A nanobody against a Brevibacillus thioredoxin family protein

Target sequence: MPDEQEKNTLMVFTNDMCGTCKHVITELDHVKRHYTDLRIIVVSSPIYYEEGLQVPDGVHLIRSDELMNTYLIHSVPTAMLIDREGIILATQSVSSYENIMDMIGLSAEKVS

Starting nanobody sequence: EVQLVESGGGLVQAGGSLRLSCVASGITIRDALLAWYRQPPGNERDWVATIVNRLPLYADSVKGRFTVSRDNAKNTLYLQMNSLEPEDTATYYCWDSDHQIWGQGTLVTVSS

Backbone model:
Amino acid sequence: MPDEQEKNTLMVFTNDMCGTCKHVITELDHVKRHYTDLRIIVVSSPIYYEEGLQVPDGVHLIRSDELMNTYLIHSVPTAMLIDREGIILATQSVSSYENIMDMIGLSAEKVS
Amino acid sequence: EVQLVESGGGLVQAGGSLRLSCVASGITIRDALLAWYRQPPGNERDWVATIVNRLPLYADSVKGRFTVSRDNAKNTLYLQMNSLEPEDTATYYCWDSDHQIWGQGTLVTVSS
């Protein structure tokens, strides 16, 4: 069933001038290890950062200068949790693995 | 080997429509994150659209006019472009986040 294996998605909005973003990105490996069925996407601005933003294996990268404005993201790093049906469950500022884990845990309580 | 091949570009009058295709090989698009970008003449490459699970995401400049979709059986990502404007003139690229690979692009020219 090709289309029926959708996953919950965690989007993390970042930019290339954000030290806290770099820290959070390194912690996404811990999040992925805890939630093995979670798609994790880093959104990075600007689109063509010369040094290249590196993400952990299994984490996806979208380069976009406009996506933050589309979702009214005014600060970075900000995490957005999307369920497997495409519904946005939460959007909030994050600074650590613990902030991300707390956000996901609270969103699971709301769904249950 | 991962390959992305865009097609469907061409010359169209303002107000017209085109459908772009990005056929992927060497990956299964259900498990990948693919996106559309465009590069207007003399400008930087801009993000256009991505589909996350069932949630399409769009740049503000194309929202309501463009529709991104995928056909997992054909391993193809689509971009339906309606109500085209001269400002939509660009080379359109498909992007594979996991392999950080671009397609070769397909040119869209919208005449006034």

The site spanned the target's strand residues T9, M11, R39, I41 and H60 to S64, a helical stretch from D65 to Y71, and loops carrying K7, R84 and E85. The binder met it with all three CDR loops and with framework residues, including Y37, W47 and D60. Residues are numbered sequentially along each chain, without an antibody numbering scheme. All structures and binding outcomes here were computed, and none was measured.

The first mutant carried T50I in CDR2, where threonine only grazed the target's I62. Predicted binding stayed level, and the starting design was retained. Isoleucine did pack against I62, as suits two nonpolar side chains, but the contact apparently added little.

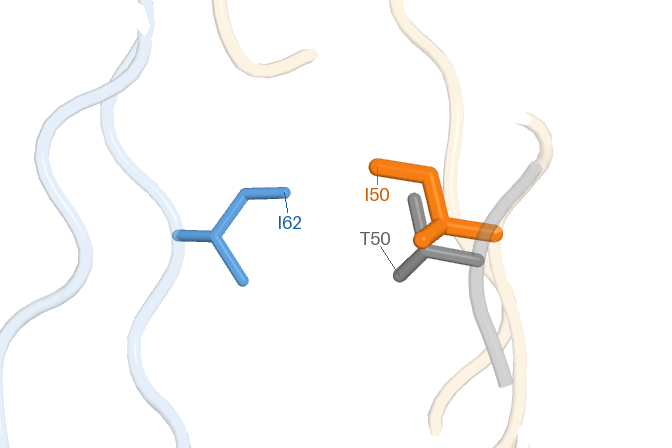
T50I beside the target's I62, with the old side chain gray, the new one orange and target residues blue. Here and below, any dashes link polar atoms that lie close in one sampled model; the text follows the consensus of the predictions, so the two can differ.

In N53D/P56E/S97N, the original N53 of CDR2 had hydrogen-bonded to the target's T9, R39 and K7 backbone. P56 had brushed the target's Y71, and S97 of CDR3 had bonded to its L61 backbone. The combination was a predicted loss for binding. No reliable pose emerged, so the cost could not be assigned to any one replacement.

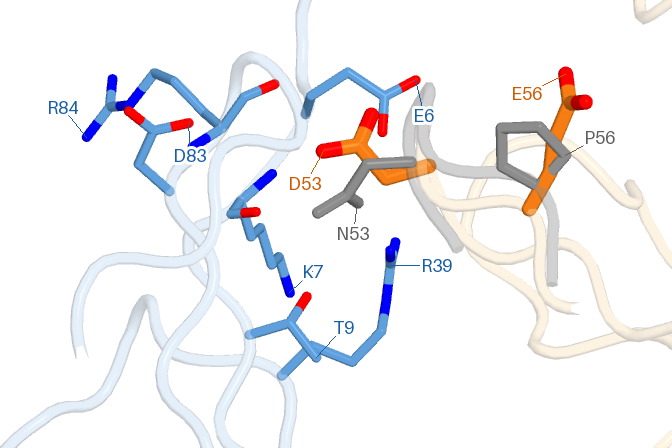
N53D and P56E laid onto the earlier pose, near the target's K7, T9, R39 and R84.

T50S/L57F/S97F altered T50 and S97 along with L57, a CDR2 residue lying against the target's nonpolar patch of M11, L67 and Y71. It was predicted to be detrimental to binding. The binder's placement became uncertain, and although two new aromatic rings may have been hard to fit, neither was tested alone.

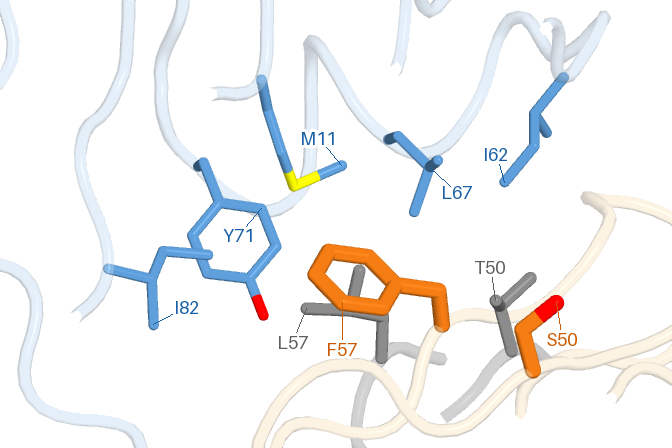
L57F and T50S with the target's M11, I62, L67 and Y71.

T50I/L57N changed the light contact with the target's I62 and put a polar residue on the same nonpolar patch. The computed verdict was essentially unchanged binding, and the mutant was not adopted. N57 left M11 but still packed on L67 and Y71 and hydrogen-bonded to Y71, while I50 only grazed I62. The binder's D60 lost its bond to the target's T70, so gains and losses may have balanced.

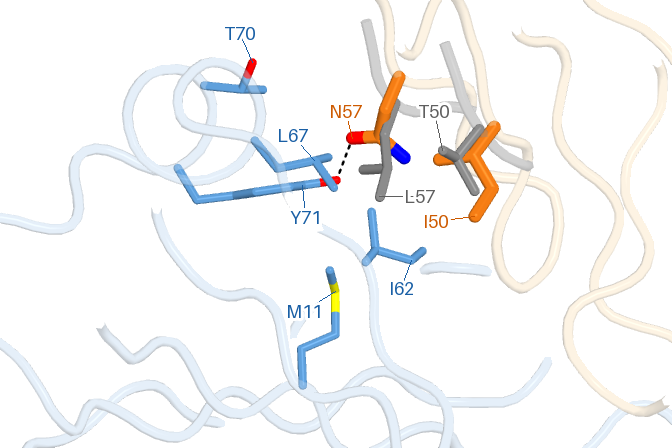
L57N and T50I with the target's M11, I62, L67, T70 and Y71.

L33R/L57M replaced L57 together with L33 of CDR1, which had packed on the target's I41, H60 and I62. In the prediction it performed far worse than the best design so far and had no dependable pose. A long, charged arginine on that largely nonpolar surface was the likelier cause, though it was not separated from the methionine.

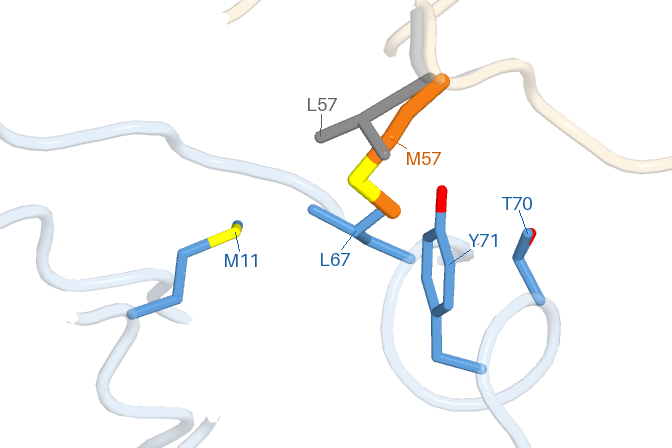
L57M laid onto the earlier pose, near the target's M11, L67, T70 and Y71.

T50S/Y58K changed two CDR2 residues that had only skimmed the target, at I62 and T70 respectively. Predicted binding dropped. The complex could not be modelled with confidence, and such faint original contacts did not explain why.

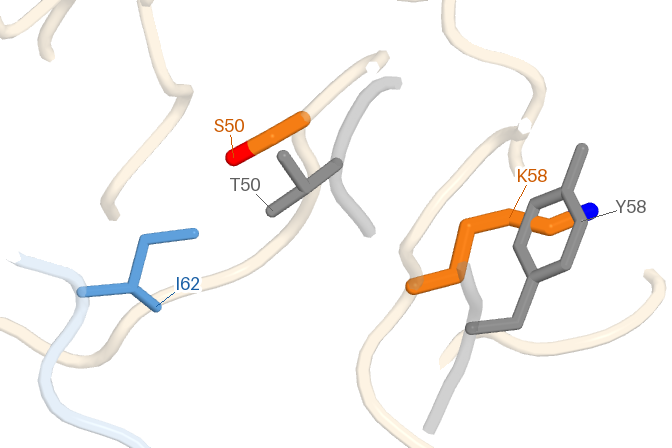
Y58K and T50S with the target's I62.

L57G removed the side chain that had rested on the target's M11, L67 and Y71. It proved about neutral for predicted binding and was not kept. Glycine made only glancing contacts, and the bond from D60 to the target's T70 disappeared. However, the binder's V52 reached M11, its W47 reached E66, and its R30 backbone bonded to R39. These gains may have made up for the missing leucine.

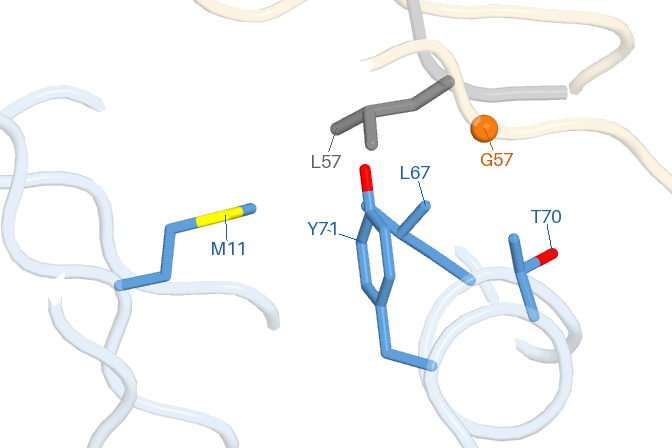
L57G with the target's M11, L67, T70 and Y71.

In R54K/Q100P, the arginine of CDR2 had formed a salt bridge with the target's E85, whereas Q100 of CDR3 had no lasting contact. The pair was predicted to be beneficial for binding and became the best design so far. K54 kept the salt bridge and also packed against E85, and S97 gained packing on the target's L61. P100 stayed clear of the target but may have stiffened CDR3, so either replacement could have been responsible.

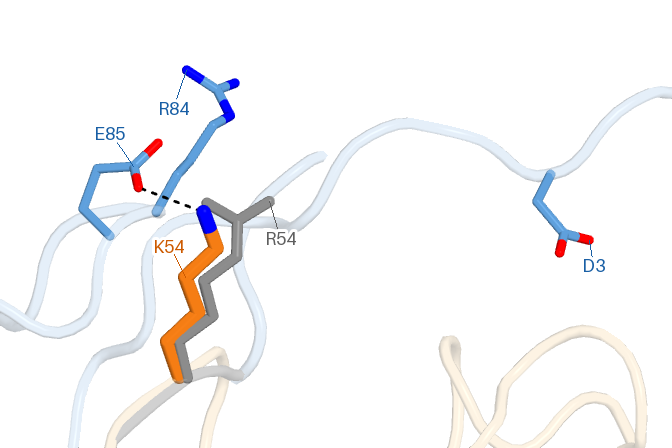
R54K with the target's D3, R84 and E85.

N53Y/L55I was made on this new background. N53 had bonded to the target's T9 and R39 and to the backbones of K7 and D83, while L55 had lightly touched Y71, I82 and G86. The computed verdict was greatly reduced binding. No trustworthy pose was found, perhaps because tyrosine was too bulky for the asparagine's place, although L55I may have contributed.

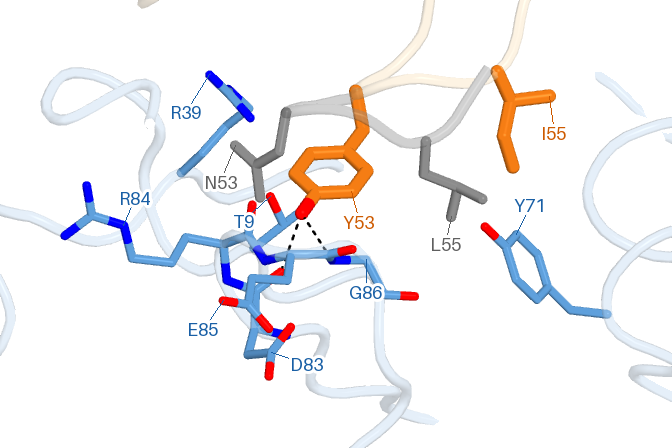
N53Y and L55I among the target's T9, R39, Y71, R84 and E85.

S97Y/D98T replaced two CDR3 residues. S97 had packed on the target's L61 and bonded to its backbone, and D98 had bonded to H60. The mutant was predicted to perform worse than the best design so far. Y97 packed on I62 instead, T98 scarcely reached H60, and the binder's Y37 lost its bond to the target's R63 backbone. The new packing probably could not repay the hydrogen bonds lost along this strand.

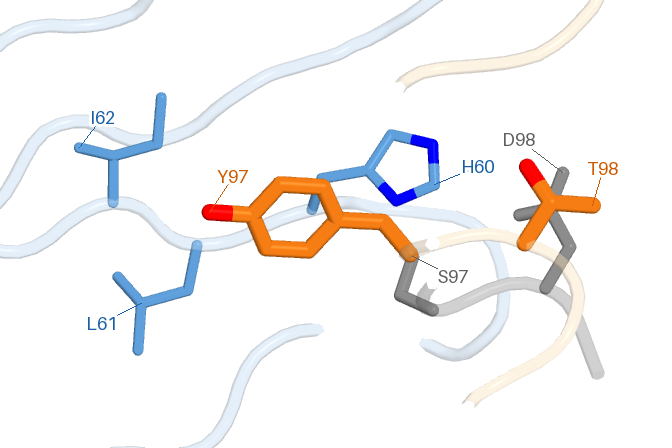
S97Y and D98T with the target's H60, L61 and I62, the old binder laid onto the new pose.

In R30T/V52A/D98E, R30 of CDR1 had brushed the target's E4, Q5, E6 and R39. V52 had packed on T9 and I41, and D98 had bonded to H60. Binding was predicted to fall, and the pose was left unresolved. Less packing at 52, a lost positive charge near the glutamates or a longer acid at 98 could each have mattered.

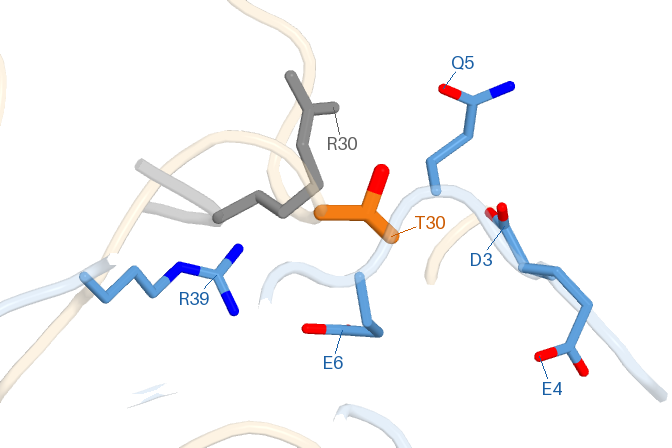
R30T with the target's D3, E4, Q5, E6 and R39.

N53G removed the side chain at the centre of the hydrogen bonds to the target's K7, T9, R39 and D83. It was a large predicted win for binding and joined R54K/Q100P in the best design so far. G53 only grazed the target's E6 and R39, but the neighbouring V52 now packed on R39. Glycine may have relieved crowding or backbone strain that had cost more than the hydrogen bonds were worth.

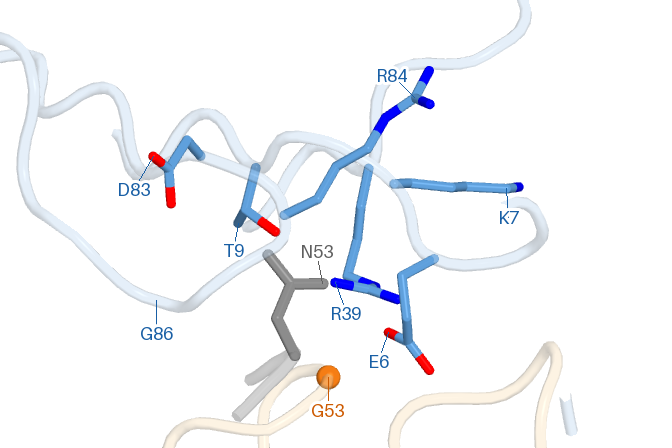
N53G with the target's E6, K7, T9, R39, D83 and R84.

T28I/G53H/S97N changed T28 of CDR1, which had no persistent contact, along with G53 near the target's E6 and R39 and S97 on its L61. It was predicted to be highly detrimental to binding. No convincing pose was obtained, possibly because two close-fitting positions had been enlarged at once.

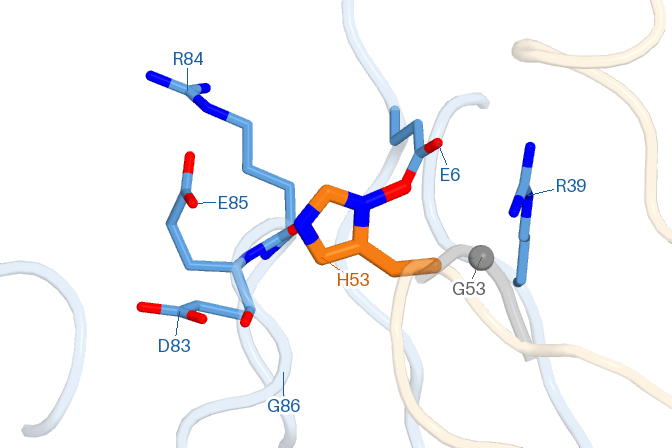
G53H with the target's E6, R39, D83, R84 and E85.

G53W put the largest side chain where glycine had just touched the target's E6 and R39. The computed verdict was sharply reduced binding. The binder had no well-defined placement, which suggested that this pose left too little room for an indole ring.

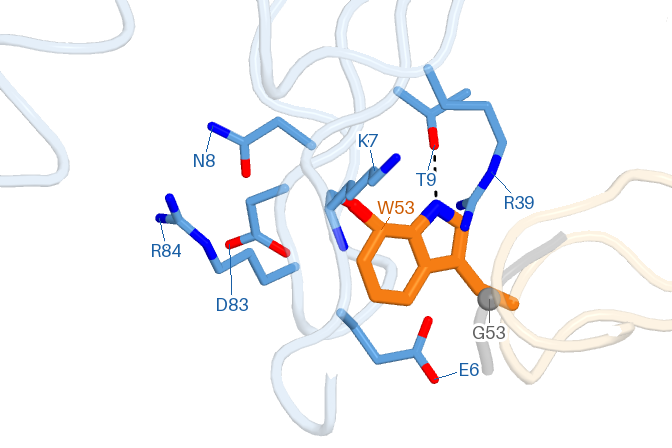
G53W with the target's E6, K7, T9, R39 and R84.

S97N was then made alone, replacing the serine that packed on the target's L61 and bonded to its backbone. In the prediction it performed far worse than the best design so far. Asparagine kept the packing but lost the hydrogen bond. In this pose, the short serine hydroxyl seemed to meet the backbone in a way the longer amide could not.

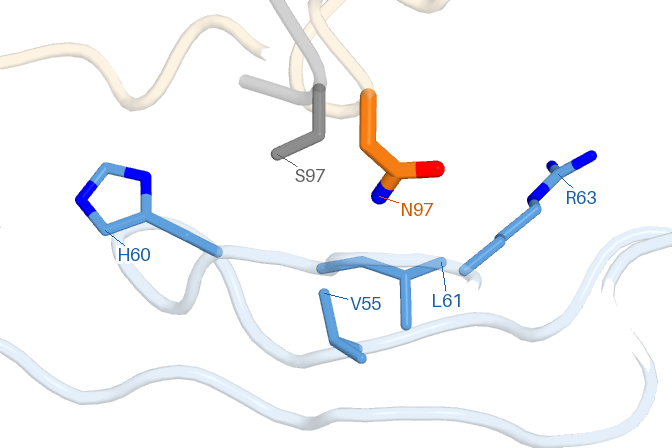
S97N with the target's V55, H60, L61 and R63.

L34I/G53H/S97N combined the replacements facing the target's R39 and L61 with one at L34, a CDR1 residue without a stable target contact. Predicted binding dropped steeply. The pose was again uncertain, and L34I evidently did not offset the other two replacements.

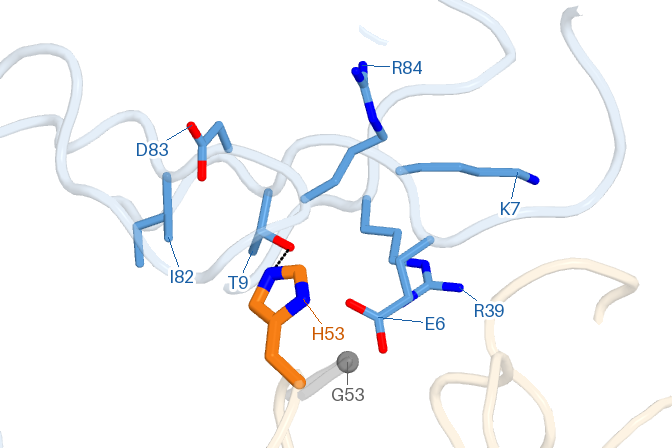
G53H with the target's E6, K7, T9, R39, D83 and R84.

A32H/G53H/S97N combined the same two replacements with one at A32 of CDR1, which had grazed the target's H60. It was a predicted win for binding and became the best design so far. The binder shifted on the target, so that H53 bonded to the K7 backbone and packed on R84, and N97 bonded to the G58 backbone. The binder's D31 backbone and L33 gained contacts with the target's R39, and its Y37 packed on H60. In exchange, L33 left the target's I62, W47 left S64, and Y37 lost its bond to R63. Since G53H/S97N had fared badly with T28I or L34I, A32H probably enabled a pose that suited both replacements. It was never tested alone, however, and its own faint contact with R39 did not explain the shift.

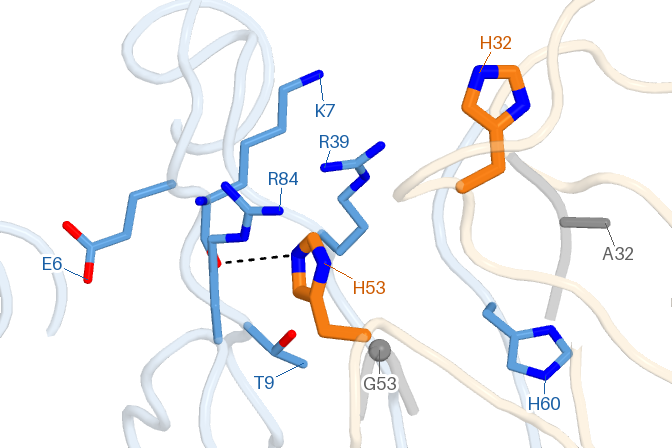
G53H and A32H with the target's E6, K7, T9, R39, H60 and R84.

This design, A32H/N53H/R54K/S97N/Q100P relative to the start, was the best overall. It had a confidently modelled interface and was predicted to bind far better than the starting nanobody.

Final nanobody sequence: EVQLVESGGGLVQAGGSLRLSCVASGITIRDHLLAWYRQPPGNERDWVATIVHKLPLYADSVKGRFTVSRDNAKNTLYLQMNSLEPEDTATYYCWDNDHPIWGQGTLVTVSS

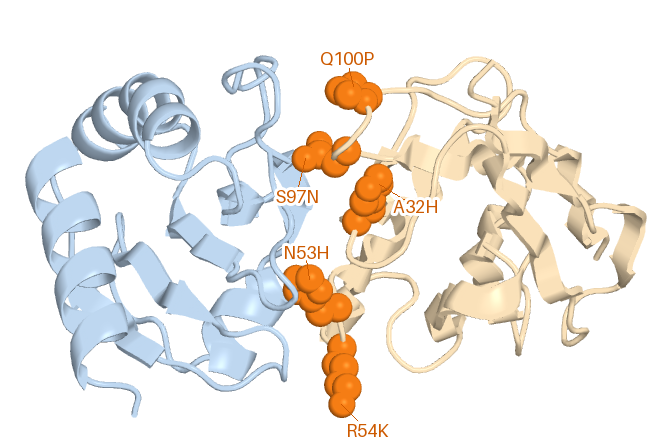
The final complex, with the target pale blue, the binder pale orange and side chains that differ from the start as orange spheres.

The predictions favored a binder that covered the target's R39, I41 and H60 while reaching its R84 and E85 loop. In the final pose, nonpolar L33 and V52 packed on that strand surface, Y37 and T50 hydrogen-bonded to H60, and W47 covered I62. Charges were complementary, with the binder's K54 meeting E85, D31 meeting R84 and D98 meeting R39. Several of these residues were never varied alone, so their importance was inferred from contacts. Position 57 was more tolerant, accepting glycine without a clear predicted cost.

Positions 53 and 97 needed side chains matched to the pose. The original pose favored glycine at 53 and serine at 97, whereas histidine and asparagine were favored only alongside H32, where both reached the target's backbone. The predictions argued against tryptophan at 53 and, less directly because other replacements accompanied them, against tyrosine at 53, aromatic rings at 97 and arginine at 33.